The target is adenylosuccinate synthetase from Strongyloidea nematodes, an enzyme that helps convert IMP to AMP. The site spans several β-strands and the helices and loops beside them.

Target sequence: MAPQCIGEYARVFGVVKAYQTRVGTGPFPTELKDVTGDLLQSIGKEVGVTTGRRRRCGWLDLFLLRRSAQINGYTAIALTKLDILDTFKEIKAAVGYRLDGEPLSAPPAQAAAWDRVEVEYKVFPGWESPTVGIRTWDDLPEKCREYVLFIESFIQVPIRWIGVGPDRESLIVRE

Starting minibinder, 79 residues: QFDLEEAAEFVEMIFDLYGIEYTEDYDDDGNLVIRYEDKDGNKKVIIFLESIDANSEKKIKEYREKYDEVIPIYPLYNQ

Co-folded model of the target and the binder:
């Protein structure tokens, strides 16, 4: 079944990696500067070969994504590079920010506040198995489906397409 | 830059899945664009942007003069 949001003309959809990246020096609350971040970068090929610039990598920031989806009116999400997470024992996603010990209702507006936020994480068990070659939702590992469903529930935008590899066939469609 | 090209590749995978014919090129400002027609014959353009700002809003308005719908796509976390 074709996704209605592509065929409906007025739809805005987001293309989102299953983990977070950023280029440049701006704030990145979920950034990982440890071995986990290095693995995301290497497994995800998040390095510009020509420029030598490395993308900063970290856990998916759902608190920011939800706010961005509200502002931009996304009606569907394409979740990409889910296969990059296949080997991790533990996966995290940001579900909130605190500032001076107090939970925020939205990401801060003031630039100076961004350096002081503390991230609240939800922790997921990793599926520790390859997803490349999987072509249907039901064939994904249960823990992988739990991760995707949590993202969808938290941001309240349907995830219609899931990328599990670089090939054209590495696409899972959800109805 | 890399995020935009990856996003376009993913959109193209979706279009290929559903048999949607499209063209890909770069416009006069260097923006990556995908042009296609929907099932009803409406002309559409997807424009891949680093962010929504005054320059990109101007370009979107220019496209709205030529297309029935303009669909901006940008990296969610690179704003």
């Amino acid at each position: 079944m074709a996704p209605q949001c592509i065929g409906e003309y007025a739809r805005v959809f987001g293309v989102v990696k299953a983990y977070q990246t950023r280029v440049g020096t701006g704030p990145f609350p979920t950034e990982l500067k440890d071995v986990t971040g290095d693995l995301l970068q290497s497994i995800g090929k998040e390095v510009g070969v020509t420029t030598g610039r490395r993308r900063r990598c970290g856990w998916l920031d759902l608190f920011l994504l939800r706010r961005s989806a509200q502002i931009n009116g996304y009606t569907a999400i394409a979740l990409t590079k889910l296969d990059i997470l296949d080997t991790f024992k533990e996966i995290k996603a940001a579900v909130g920010y605190r500032l001076d010990g107090e939970p925020l209702s939205a990401p801060p507006a003031q630039a100076a506040a961004w350096d002081r936020v503390e991230v609240e994480y939800k922790v997921f068990p990793g599926w520790e198995s390859p997803t490349v070659g999987i072509r249907t939702w039901d064939d994904l590992p249960e823990k992988c489906r739990e991760y995707v469903l949590f993202i969808e529930s938290f941001i309240q935008v349907p995830i219609r397409w899931i990328g599990v590899g670089p090939d054209r066939e590495s696409l899972i469609v959800r109805e | 830059q890399f995020d935009l090209e990856e996003a376009a590749e993913f959109v193209e995978m979706i279009f290929d899945l559903y048999g949607i014919e499209y063209t890909e090129d770069y416009d006069d400002d260097g923006n990556l664009v995908i042009r296609y027609e929907d099932k009803d014959g409406n002309k559409k353009v997807i424009i891949f942007l680093e962010s929504i700002d005054a320059n990109s809003e101007k370009k979107i308005k220019e496209y709205r003069e030529k297309y029935d719908e303009v669909i901006p796509i940008y990296p969610l976390y690179n704003q």

Every structure and binding effect described here is computed rather than measured. Each step mutates the binder that is the running best at that point.

What does Y74I do in the binder's fourth strand? The starting design has no reliable pose, so the tyrosine has no assignable partners. The modelled interface improves, and this becomes the running best. The isoleucine makes no consistent target contact, leaving the gain unexplained.

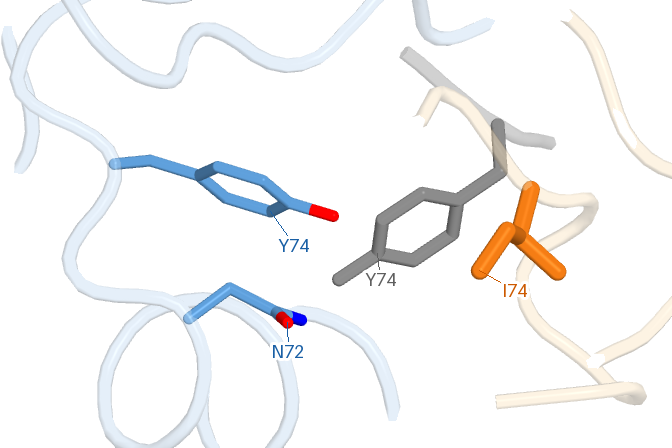
Binder mutation Y74I beside target N72 and Y74, with the old side chain gray, the new one orange and target residues blue. Throughout, dashed lines are the polar contacts of just the one model drawn; the text counts only contacts that most of the models share.

How does F15Q/D16L affect the first helix? Binder F15 rests against target I6, and D16 forms a salt bridge with target R168. Predicted binding is sharply reduced, and the pair is dropped. No dependable pose remains, plausibly because a hydrophobic contact and a charge pair vanish together.

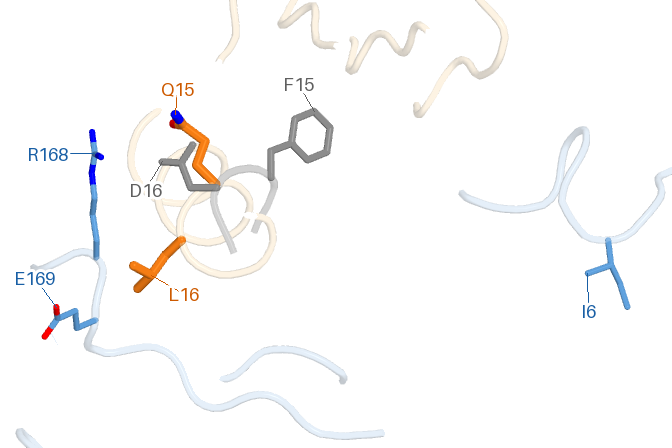
F15Q/D16L with target I6, R168 and E169.

What comes of F2D/F10M/L76N? In the first helix, F2 touches target G48, V49 and R55, while F10 lies among target A78, T80, W161, G163 and L171. Binder loop residue L76 meets target L64 and L65. The variant is predicted to bind more weakly and is set aside. D2 hydrogen-bonds to target V49 and T50, M10 keeps most of the ring's partners, and N76 pairs backbones with target V15. However, the binder shifts and its D3 loses a salt bridge to target K17, which may offset those gains.

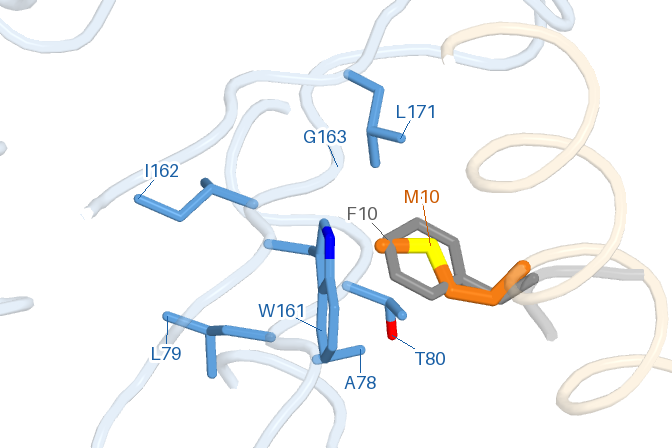
F10M with target A78, T80, W161, G163 and L171.

What about D3K/E69T/L76D? Binder D3 bridges to target K17 and R55, E69 in the fourth strand has no regular partner, and L76 touches the two target leucines. The combination is predicted to be very damaging and is discarded. The pose becomes uncertain, perhaps because lysine faces positive charges and aspartate faces a hydrophobic patch.

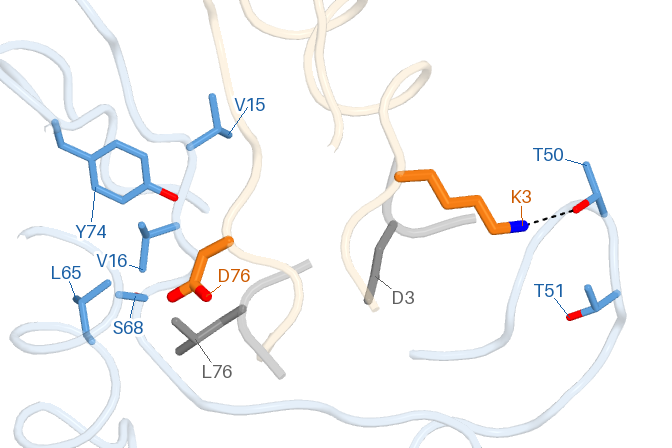
D3K/L76D with target V15, V16, T50 and L65.

How does D3E/D16E/Y77F fare? Both aspartates form salt bridges, and Y77, in the binder's tail, contacts target Q20, R22, F28 and L64. The modelled interface deteriorates severely, so the running best stands. No convincing pose emerges. Longer acidic side chains might misplace their charges, but no mutation is tested separately.

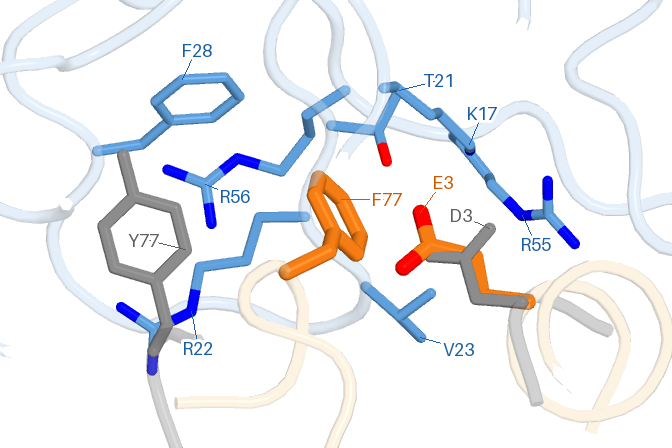
D3E/Y77F, laid onto the earlier pose, with target K17, R22, F28 and R55.

What happens with F2D/F10M/L17A? The phenylalanines sit as before, near target R55 and W161 respectively, and first-helix L17 leans on target L171. This design is expected to be a stronger binder, and all three mutations are kept. D2 bridges to target R55 and hydrogen-bonds to the backbone of V49 and T50, suggesting that an acid suits this loop. The flexible M10 adds target V15 to its contacts, while A17 only grazes L171.

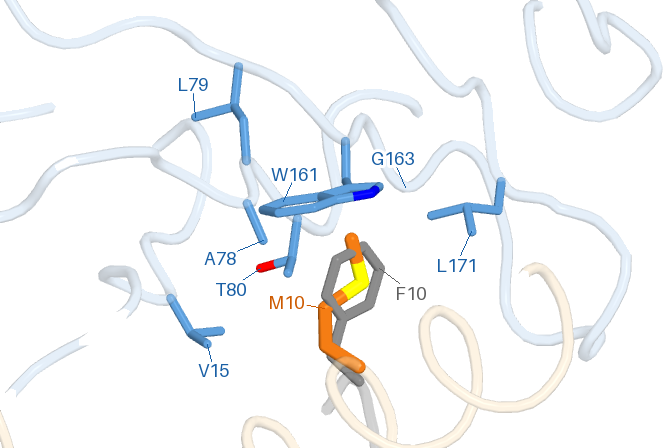
F10M with target V15, A78, T80, W161 and L171.

What does L76N do alone? The leucine now touches target L64. Predicted binding is reduced, and leucine stays. N76 pairs backbones with target V15 and contacts V16 and L65, but the binder shifts. Its D3 loses target K17 and its M13 loses target L171, possibly costing more than the new bond returns.

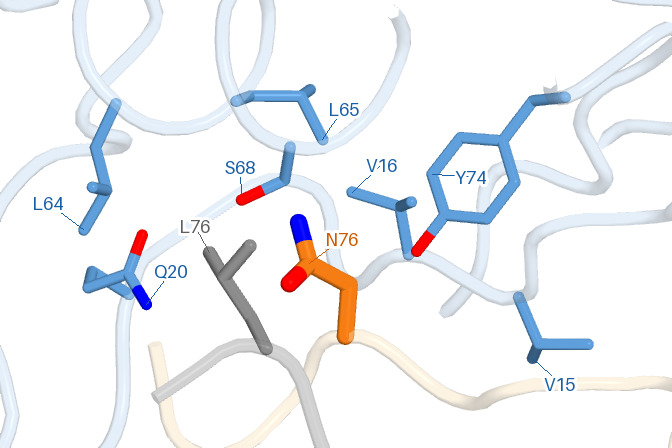
L76N with target V15, V16, L64 and L65.

And N55I/L76N/Y77F? Binder loop residue N55 has no lasting contact, L76 touches target L64, and Y77 meets target Q20, R22 and L64. The design is predicted to bind much more tightly and becomes the running best. I55 brushes target Y9, N76 bonds to the backbone of target V15, and F77 has no stable partner. In a shifted pose, binder I52 gains target V12 and N72, binder Y18 gains target V173, and D3 loses its salt bridges. Since L76N alone is unfavorable, the gain apparently needs one or both companions.

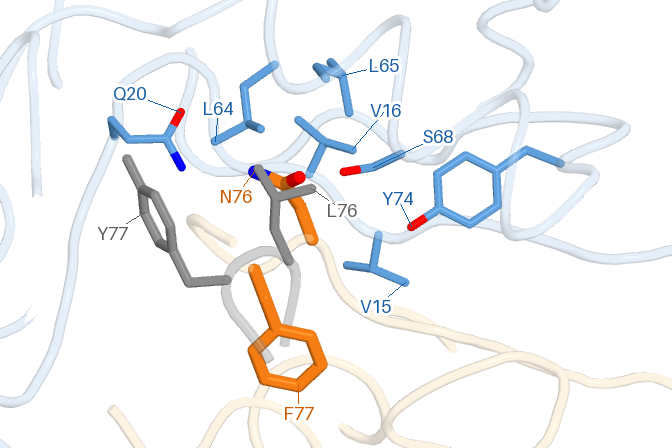
L76N/Y77F with target V15, Q20, L64 and L65.

Where does I52L/R64A lead? Loop residue I52 contacts target Y9, V12 and N72, with a backbone hydrogen bond to N72. R64, in the second helix, bonds to the backbone of target C5, I6 and E8. A weaker binder is expected, and neither mutation is kept. L52 loses V12 and the hydrogen bond, while A64 merely skims target Q4. Either loss could be responsible.

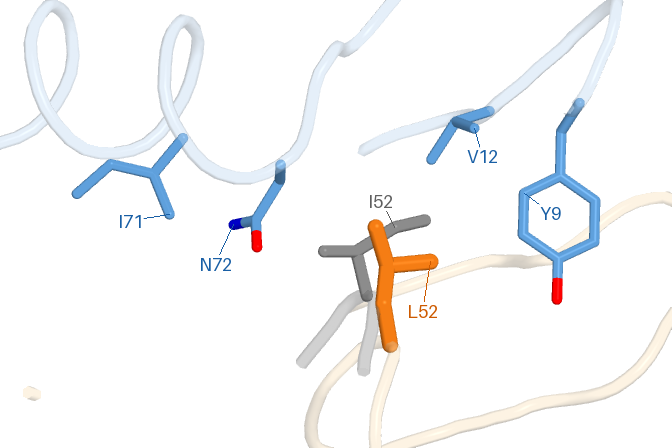
I52L with target Y9, V12, I71 and N72.

What follows from I52F/I74V/P75R? I52 sits against target V12, binder I74 pairs backbones with target F13 and V15, and P75 lightly touches target V15 and Y74. Predicted binding is greatly reduced, and the variant is discarded. F52 reaches target I6 and R75 makes only glancing contacts, while binder V74 and N76 lose their backbone pairing. Disruption of the strand-to-strand join is a likely cause.

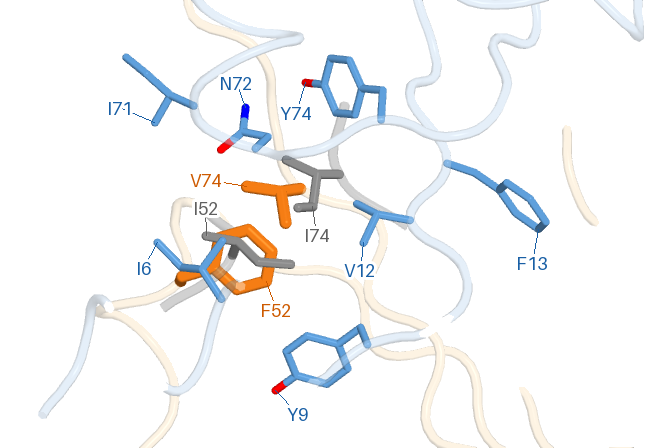
I52F/I74V with target I6, V12, F13, N72 and Y74.

How does the interface respond to A7K/E12R/I73Q? A7 touches target V15, E12 bridges to target R168, and I73 lies against target F13. The modelled interface deteriorates markedly, and the running best stands. K7 still touches V15 in a shifted pose, but R12 puts a positive charge beside R168 and Q73 leaves F13. Repulsion and lost hydrophobic contact probably both contribute.

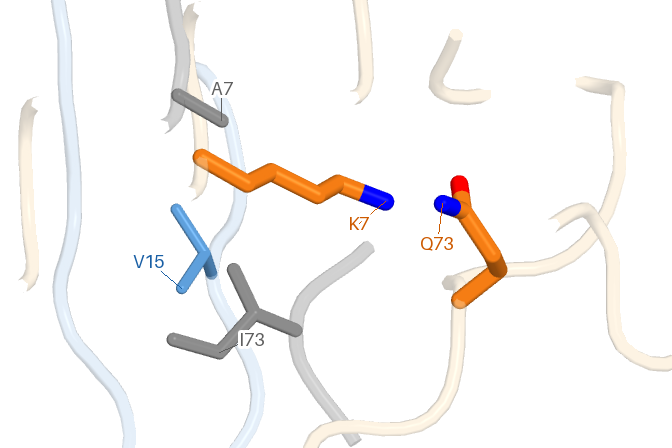
A7K/I73Q with target V15, the old binder laid onto the new pose.

What is the effect of P72V/N78M? P72 contacts target Y9 and V12 and pairs backbones with F13, while tail residue N78 touches target R22. The pair is predicted to be highly damaging and is dropped. V72 adds a backbone bond to target R11, but M78 finds no steady partner and binder I52 loses target V12. These changes do not clearly explain so large an effect.

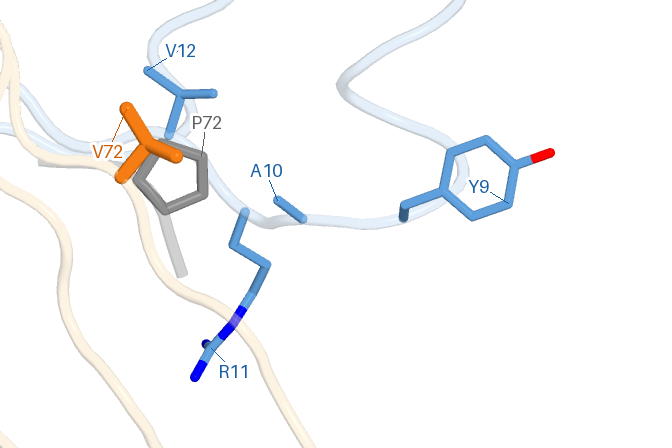
P72V with target Y9, A10, R11 and V12.

And P72V/I73V? Both original residues engage target F13, P72 through its backbone and I73 by packing. Predicted binding is improved, and both mutations carry forward. V72 again bonds to target R11, plausibly using the backbone NH that proline lacks. V73 only grazes F13, and binder D2 gains contacts with target G48, V49 and T50. The contrast with the previous step suggests that the accompanying mutation matters.

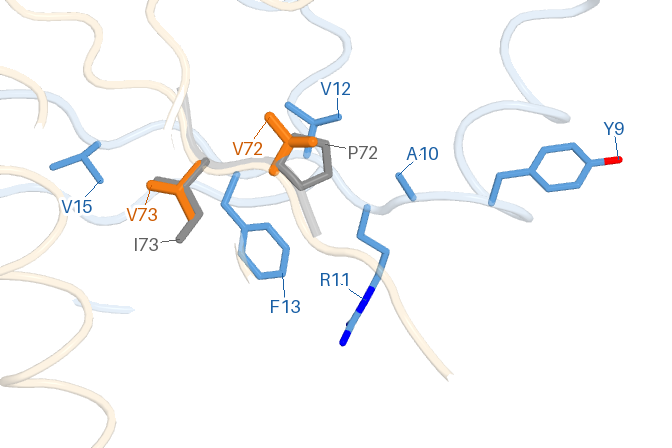
P72V/I73V with target R11, V12, F13 and V15.

What does V11M/I60M change? V11 in the first helix has no consistent contact, and I60 in the second touches target Y9. The pair is predicted to be advantageous and is retained. M11 reaches target F13 and M60 meets target I6, so methionine's length may help at either position.

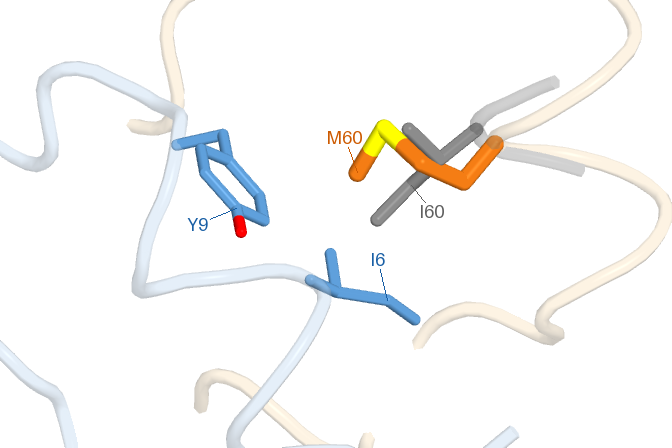
I60M with target I6 and Y9.

How does A17G/E69Y/I74L compare? A17 brushes target L171 and V173, E69 now bridges to target R11, and I74 pairs with the target strand while touching V12, N72 and Y74. The variant is expected to be a much weaker binder and is set aside. L74 keeps the same partners, but G17 and Y69 have none. The lost salt bridge and glycine's tendency to loosen helices are the likelier causes.

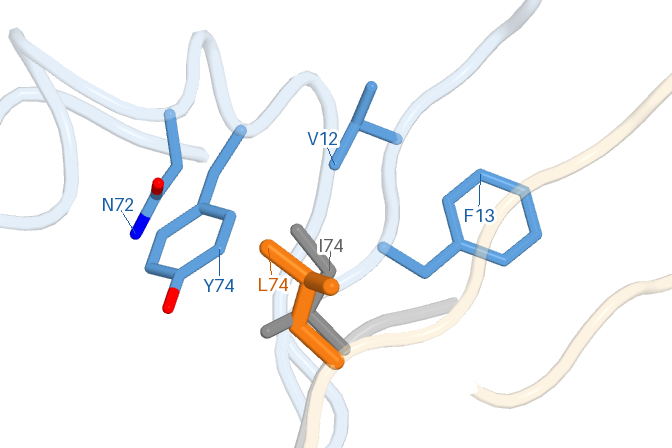
I74L with target V12, F13, N72 and Y74.

What results from D3M/I52L/D53S? D3 is in faint contact with target R55, I52 holds target V12 and N72, and neighboring D53 has no regular partner. The design is predicted to bind more weakly and is not kept. M3 and S53 make no steady contacts, and L52 again gives up V12 and the bond to N72, hinting that isoleucine's shape fits better.

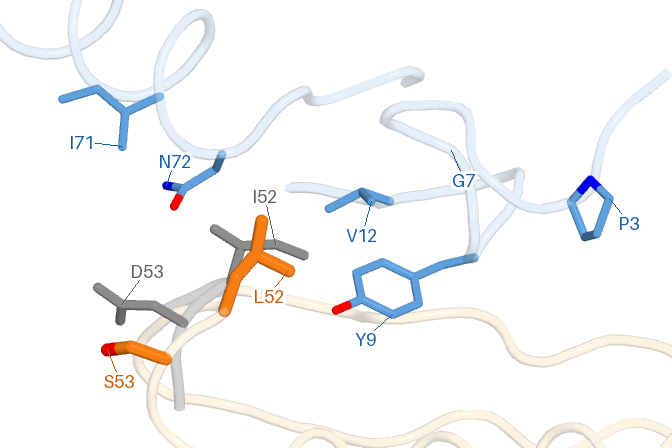
I52L/D53S with target Y9, V12, I71 and N72.

The best design overall carries F2D/F10M/V11M/L17A/N55I/I60M/P72V/I73V/Y74I/L76N/Y77F. Its interface is confidently modelled, and it is predicted to bind far more tightly than the starting design.

Final sequence: QDDLEEAAEMMEMIFDAYGIEYTEDYDDDGNLVIRYEDKDGNKKVIIFLESIDAISEKKMKEYREKYDEVIVVIPNFNQ

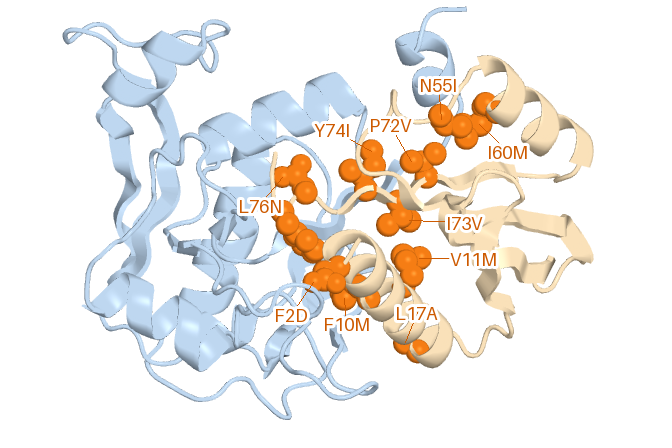
The final complex, with the target pale blue, the binder pale orange and side chains that differ from the start as orange spheres.

What, then, does this target want from a binder? The predictions favor a strand whose backbone, at positions 72, 74 and 76, pairs with target R11, F13 and V15. They favor β-branched hydrophobic residues at 72 to 74, and N76 only in combination with other mutations. Alongside, a helix presents nonpolar M10, M11, M13 and I14 to the surface formed by target F13, V15, W161 and L171, while binder I52 covers target V12 and N72.

Around this core, the predictions favor acids facing the target's basic residues: binder E6 by K17 and R55, E12 and D16 by R168, and E69 by R11. Binder D2 and R64 add hydrogen bonds to the target's backbone. The changes to avoid, all inferred from combined mutations, are positive charge at binder positions 3 and 12, loss of the acids at 16 and 69, a polar residue at 73, and replacement of I52.